Scientist: The target is a bacterial DUF2188 domain-containing protein: MDSSKRNKRGRTWHQHVVPFEDGWAVRREGNKGITSKHQKQSTAIRKAKSMAKKYKADVIIHRASGGIRERISYTTKE

The starting antibody Fv is: VH: QVQLVQSGAEVKKPGASVKVSCKASGYTLTDYWTHWVRQAPGQGLEWMGYIRAYYGLTKYNEKFKGKATMTSDTSASTAYMELSSLRSDDTAVYYCARGDEDNGALDYWGQGTTVTVSS VL: DIVMTQSPSTLSASVGDRVTITCKASQSISKYLAWYQQKPGKAPKLLISDASTLQSGVPSRFSGSGSGTEFTLTISSLQPDDFATYFCQQASIVPATFGQGTKLEIK

Here is the predicted structure of the unmutated complex.
Amino acid sequence: MDSSKRNKRGRTWHQHVVPFEDGWAVRREGNKGITSKHQKQSTAIRKAKSMAKKYKADVIIHRASGGIRERISYTTKE
Amino acid sequence: QVQLVQSGAEVKKPGASVKVSCKASGYTLTDYWTHWVRQAPGQGLEWMGYIRAYYGLTKYNEKFKGKATMTSDTSASTAYMELSSLRSDDTAVYYCARGDEDNGALDYWGQGTTVTVSS
Amino acid sequence: DIVMTQSPSTLSASVGDRVTITCKASQSISKYLAWYQQKPGKAPKLLISDASTLQSGVPSRFSGSGSGTEFTLTISSLQPDDFATYFCQQASIVPATFGQGTKLEIK
Repeated sequence: MDSSKRNKRGRTWHQHVVPFEDGWAVRREGNKGITSKHQKQSTAIRKAKSMAKKYKADVIIHRASGGIRERISYTTKE
Repeated sequence: QVQLVQSGAEVKKPGASVKVSCKASGYTLTDYWTHWVRQAPGQGLEWMGYIRAYYGLTKYNEKFKGKATMTSDTSASTAYMELSSLRSDDTAVYYCARGDEDNGALDYWGQGTTVTVSS
Repeated sequence: DIVMTQSPSTLSASVGDRVTITCKASQSISKYLAWYQQKPGKAPKLLISDASTLQSGVPSRFSGSGSGTEFTLTISSLQPDDFATYFCQQASIVPATFGQGTKLEIK
């Protein structure tokens, strides 16, 4: 099993939408803390997309169970 | 090597409490969810809850709210589950398990801690 | 809560048999289903995640399929090491409920 999976991804501008307390949070990949917290997943996703578009990065949306639901990429060159 | 090592078997009287430890090695505890699962004698598996401390995230199966308290000590790479007000029907094997960040499945399990509640 | 129902509860089979275990969810869980093997006195072992993805180190005779509400675990040619209890678990929502288990016994 790849026990180093997290160590391989270091700090990036990718934005994670994660379950947090009684709601959701936006977290920059590699950071310990959160960027913002939200009651609704939809609001967290909107914030994460705004950040990811600005930095040409991905949004990684997690399920309440902890796995990944969806990955949305804004890394295209234009 | 990813490994979860749990504390040893416990024999308790009704009304007491017990705190089971789950020491993680081979990975950073706070990078993953830690789940707790119980198995009563001769029974199936029952999901109790999970913790991921850096997210302020602890979720309990409603059945175990008020019974179980899940915490962690990042500096010791150890997760804990405390069971309070023990009753005979709390007799079970208690497992900790690592939740995979990508698929949510429990990819590594501790060896289990037997808690026996008897008078 | 999502109820996970396994069938059969007990399955008797011989070495070399092809066996199939079914898991039904009370509502759609997409592909977010895991299969575990448990031997007496031991912790469960993850076999399959996301309905069909084989965990590293698990023999290729194990396979999983399904999505939505119906899922299967198949062992193509049963080996002596495969006699155990098998559990499914949904990983879509909290609480992450397990099926009741299927005991696979030697015939």

Every structure and every effect on binding discussed here is computed rather than measured.

With each chain numbered sequentially, H: and L: marking the heavy and light chains, and target residues unprefixed, how does H:N103Q fare?

Colleague: It ranks lower than the start. H:N103, in CDR-H3, hydrogen-bonds through its backbone to R63, while the glutamine variant has no reliable predicted placement. The longer side chain may disturb the loop shape that presents this backbone.

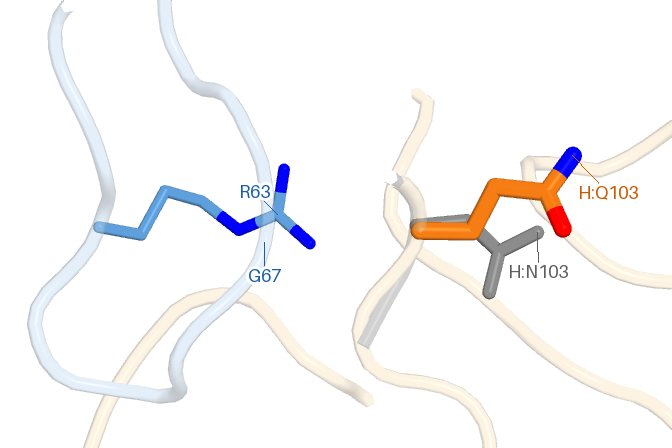
H:N103Q beside R63 and G67, with the old side chain gray, the new one orange and target residues blue. Only one of the repeated predictions is pictured each time, with dashes for its possible hydrogen bonds; the text goes by what most predictions agree on, which may be fewer bonds.

Scientist: What about L:S92L, in CDR-L3?

Colleague: That also ranks lower. The serine only grazes R63 and S65, and with leucine the binding geometry is uncertain. A bulky hydrophobic group probably suits these polar neighbors poorly.

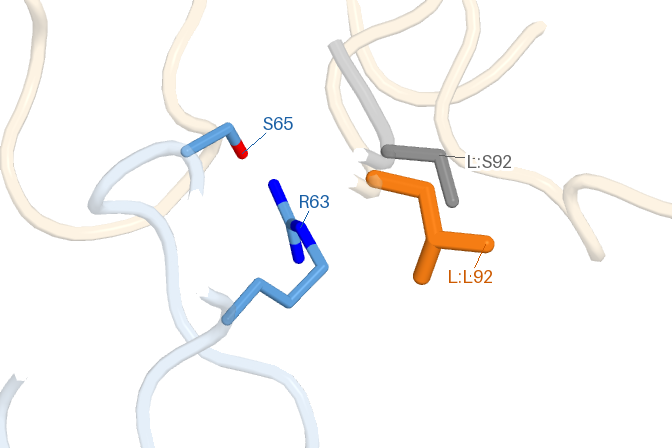
L:S92L with R63 and S65.

Scientist: And H:D31Q, in CDR-H1?

Colleague: The variant ranks below the start. The aspartate makes only faint contact with N7, and the glutamine's position is unclear. Losing a negative charge near the target's basic N-terminal stretch might matter.

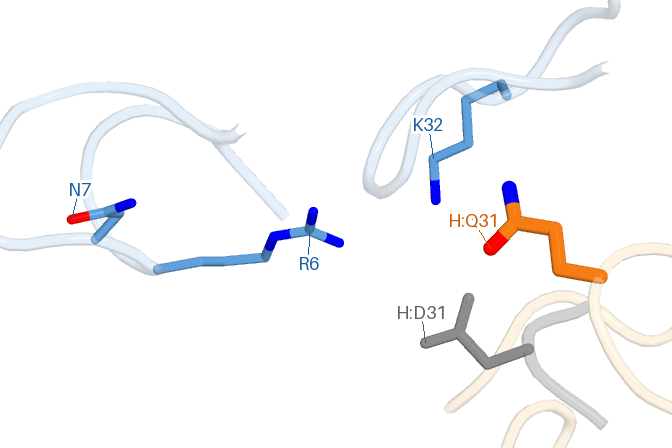
H:D31Q near R6, N7 and K32.

Scientist: What does H:D31K do?

Colleague: It lowers the ranking too, and gives no dependable structure. Lysine reverses the charge, so repulsion from that basic stretch is plausible.

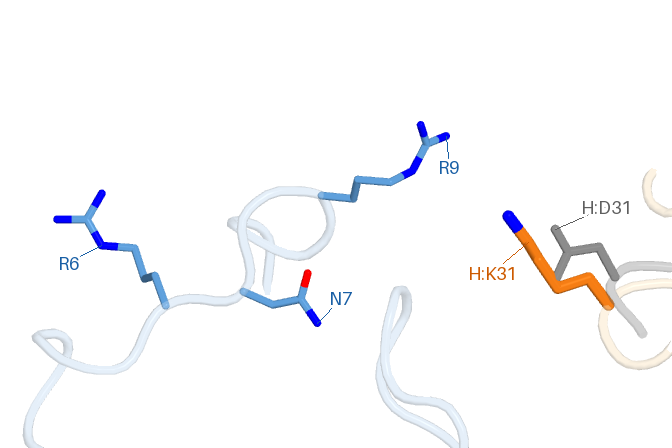
H:D31K near R6, N7 and R9.

Scientist: And H:D31E?

Colleague: Lower again, with the complex still uncertain. Glutamate keeps the negative charge, so charge alone cannot explain these three results. Aspartate's short length may count, though its slight contact with N7 doesn't show why.

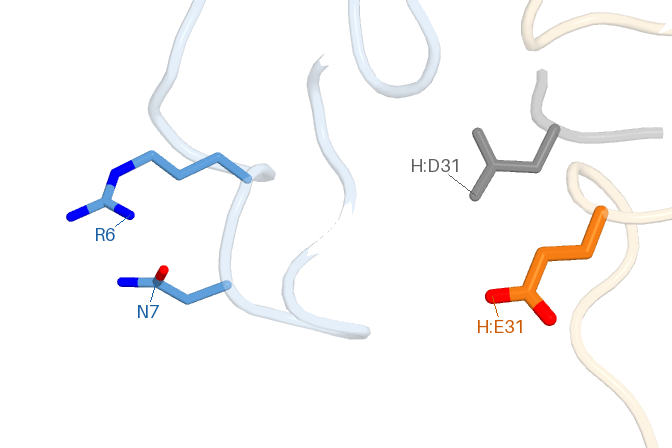
H:D31E alongside R6 and N7.

Scientist: How does H:Y55R, in CDR-H2, compare?

Colleague: It ranks lower, so the start remains the current lead. The tyrosine rests against V18 and R27, both in target strands. The arginine can't be placed with confidence, but it would presumably trade aromatic packing for a like charge beside R27.

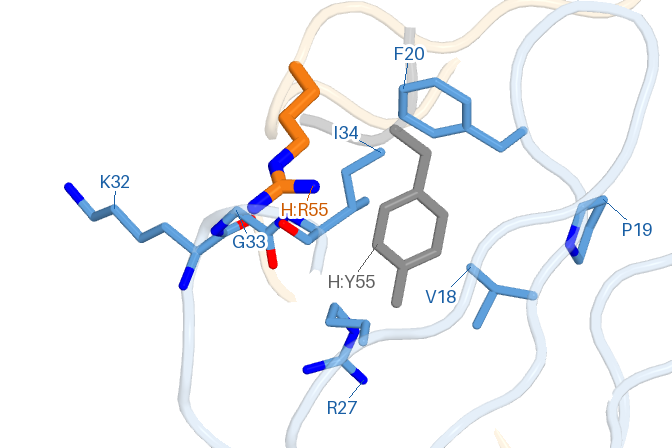
H:Y55R laid onto the earlier design's pose, near V18, F20, R27 and I34.

Scientist: Next door, what about H:Y54D?

Colleague: It ranks far higher and becomes the current lead. Where tyrosine lies against K32, aspartate forms a salt bridge with R27 and a backbone-to-backbone hydrogen bond with G33. Neighboring H:Y55 also gains packing against G33 and I34. H:R52 now sits close to the like-charged R27, a repulsion the aspartate may offset. The small acidic residue seems to let the whole loop settle more closely.

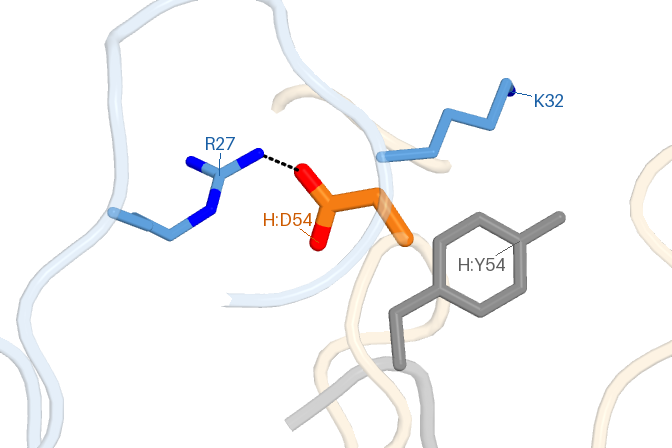
H:Y54D with R27 and K32.

Scientist: On that background, what does L:S92T give?

Colleague: The ranking is about the same, so serine stays. It brushes R63, A64 and S65, whereas threonine makes backbone-to-backbone hydrogen bonds with A64 and S65. Those bonds bring no clear gain in predicted binding.

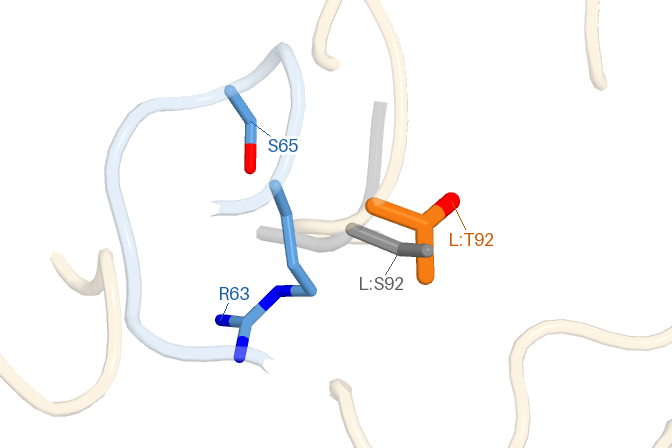
L:S92T next to R63 and S65.

Scientist: And H:G56E, back in CDR-H2?

Colleague: This ranks lower than the current lead. Both residues only skim F20, but H:D54 loses its backbone bond with G33. Glycine's flexibility may permit the loop conformation that this bond needs.

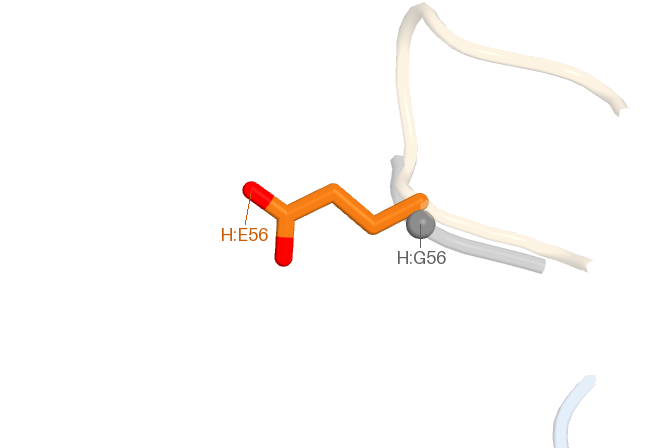
H:G56E, with no target residue close enough to be drawn.

Scientist: What happens with L:S92D?

Colleague: It ranks higher and joins H:Y54D in the current lead. Serine's light contacts give way to backbone hydrogen bonds with S65 and a salt bridge with R69. Since threonine adds backbone bonds without benefit, the negative charge is the likelier contributor.

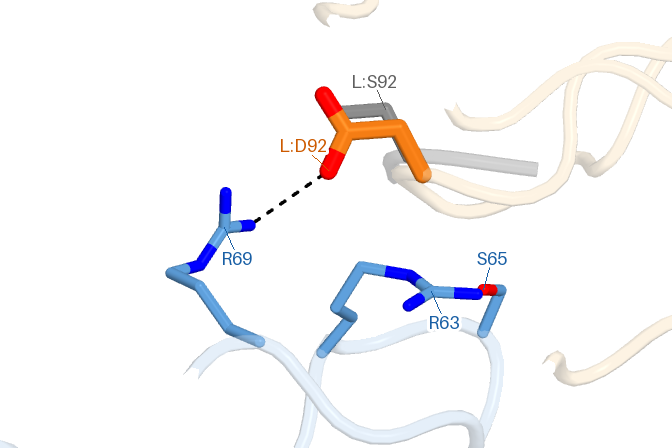
L:S92D among R63, S65 and R69.

Scientist: Does L:D92E change anything?

Colleague: It ranks about level, and aspartate is kept. Glutamate retains the R69 salt bridge but drops the bonds with S65, which also suggests that charge matters more here.

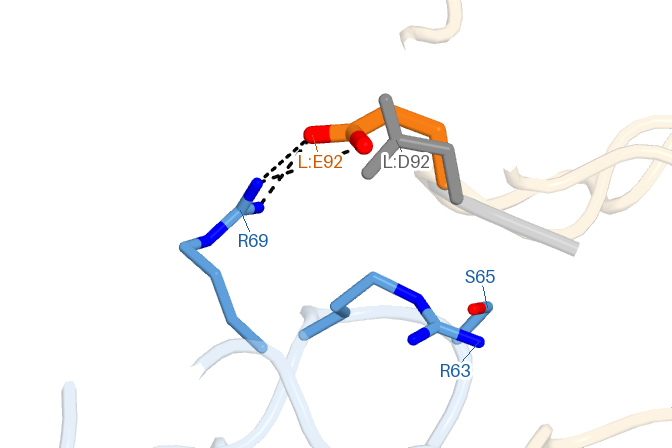
L:D92E with R63, S65 and R69.

Scientist: How about H:Y55L?

Colleague: Leucine ranks lower. Tyrosine now spans V18, F20, R27, G33 and I34, while leucine holds only V18 and R27. Being hydrophobic apparently isn't enough without the ring's breadth.

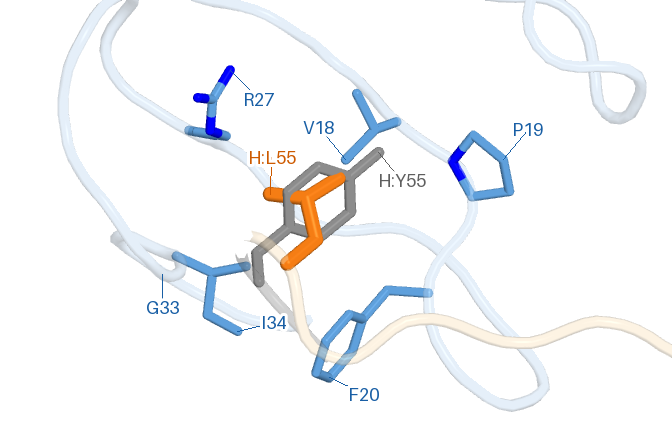
H:Y55L amid V18, P19, F20, R27, G33 and I34.

Scientist: And H:Y55V?

Colleague: That variant ranks far lower, and its docking is unresolved. Valine is shorter still and branches near the backbone, so it probably covers little of the surface that tyrosine reaches.

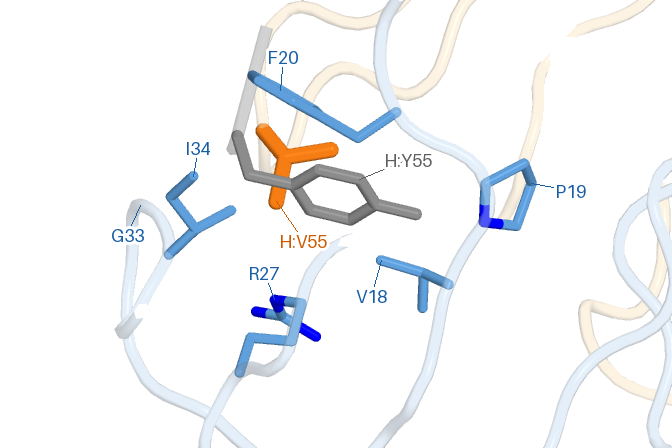
H:Y55V laid onto the earlier design's pose, near V18, F20, R27, G33 and I34.

Scientist: What does L:I93Q do in CDR-L3?

Colleague: It leaves the ranking essentially unchanged and isn't carried forward. Either residue only grazes A64 and S65, so this side chain appears to contribute little.

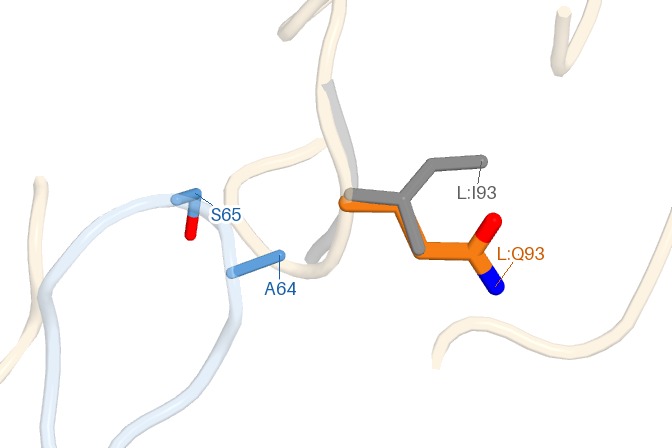
L:I93Q beside A64 and S65.

Scientist: And L:D92G?

Colleague: It ranks far lower. The R69 salt bridge and the S65 hydrogen bonds disappear, leaving faint contact with R63 and S65. New packing of H:Y50 against A64 and L:V94 against S65 doesn't compensate. Besides removing the charge, glycine may loosen the loop.

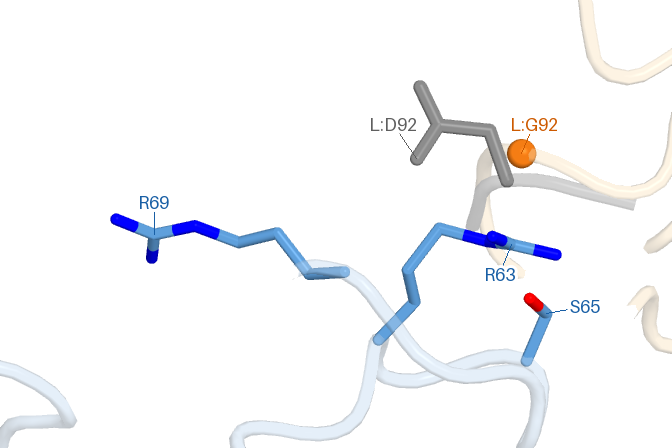
L:D92G near R63, S65 and R69.

Scientist: In CDR-L1, what about L:Y32R?

Colleague: The substitution ranks far below the current lead. Tyrosine lies against R63, and the arginine variant yields no trustworthy arrangement. It likely replaces a good packing surface with repulsion from an already positive patch.

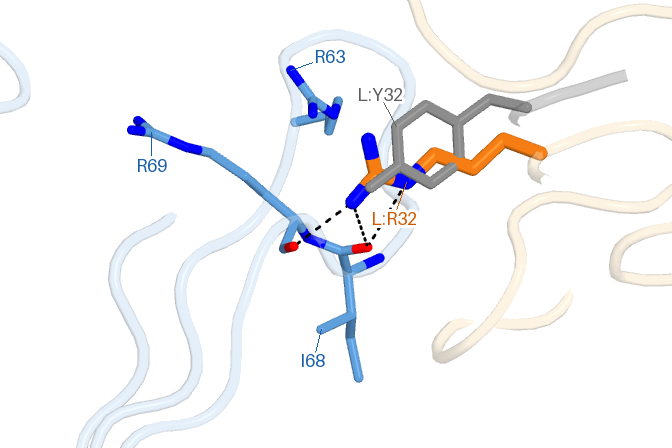
L:Y32R with R63, I68 and R69.

Scientist: On the heavy chain, how does H:Y32Q fare?

Colleague: It ranks higher and is carried into the current lead. The contacts don't explain this: neither residue at this CDR-H1 position touches the target consistently. L:D92 even loses its salt bridge with R69, so that particular pairing seems dispensable in this background.

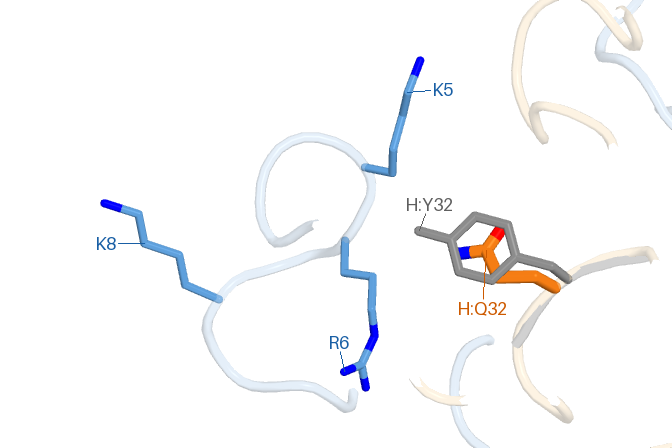
H:Y32Q with K5, R6 and K8.

Scientist: And H:G104Y, in CDR-H3?

Colleague: Tyrosine ranks far lower, so glycine stays. The glycine sits in light contact with R63 and G67, and the variant can't be positioned reliably. There may be no room for a ring, or the loop may need a backbone shape that glycine adopts easily.

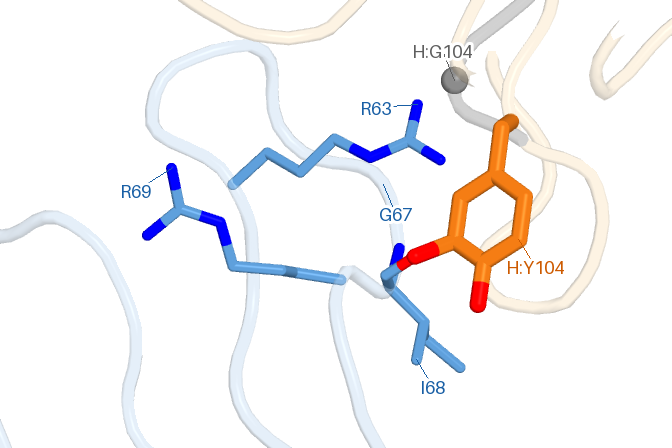
H:G104Y near R63, G67, I68 and R69.

Scientist: Which design is best overall?

Colleague: The one carrying H:Y54D, L:S92D and H:Y32Q, which ranks far higher than the start and has a confidently predicted interface. Its sequence is: VH: QVQLVQSGAEVKKPGASVKVSCKASGYTLTDQWTHWVRQAPGQGLEWMGYIRADYGLTKYNEKFKGKATMTSDTSASTAYMELSSLRSDDTAVYYCARGDEDNGALDYWGQGTTVTVSS VL: DIVMTQSPSTLSASVGDRVTITCKASQSISKYLAWYQQKPGKAPKLLISDASTLQSGVPSRFSGSGSGTEFTLTISSLQPDDFATYFCQQADIVPATFGQGTKLEIK

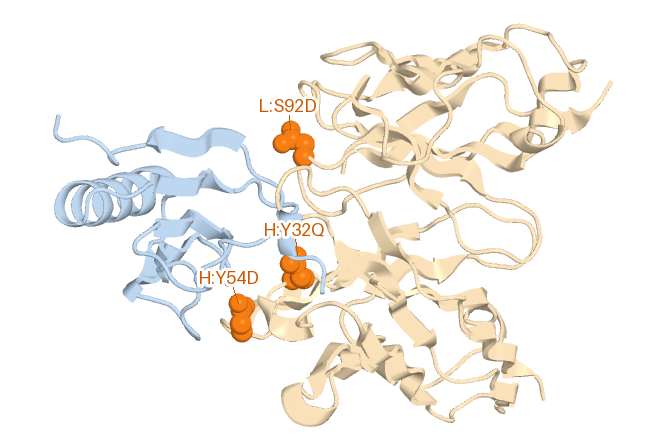
The whole final complex, with the target pale blue, the binder pale orange and side chains that differ from the start as orange spheres.

Scientist: So what does this target want from a binder?

Colleague: The predictions favor engaging two areas. Around R27, they favor a small acidic residue at H:54 for the salt bridge, a broad aromatic at H:55 to cover V18, F20, R27, G33 and I34, and glycine at H:56. Nearby, H:W33 and H:L57 rest against P19, and H:K59 bonds to the backbone of E21, though no variant tests those positions.

The loop from R63 to I68 is held largely by hydrogen bonds involving backbone atoms, from H:Y50, H:D102, H:N103, L:A91 and L:D92. There the predictions favor tyrosine at L:32 against R63, aspartate or glutamate at L:92, and keeping H:N103 and H:G104. At the margins, L:93 tolerates glutamine, while aspartate at H:31 and glutamine at H:32 are preferred for unclear reasons.

They disfavor arginine in place of the tyrosines that meet R27 and R63, smaller aliphatic residues at H:55, leucine or glycine at L:92, and large side chains in place of H:G56 or H:G104.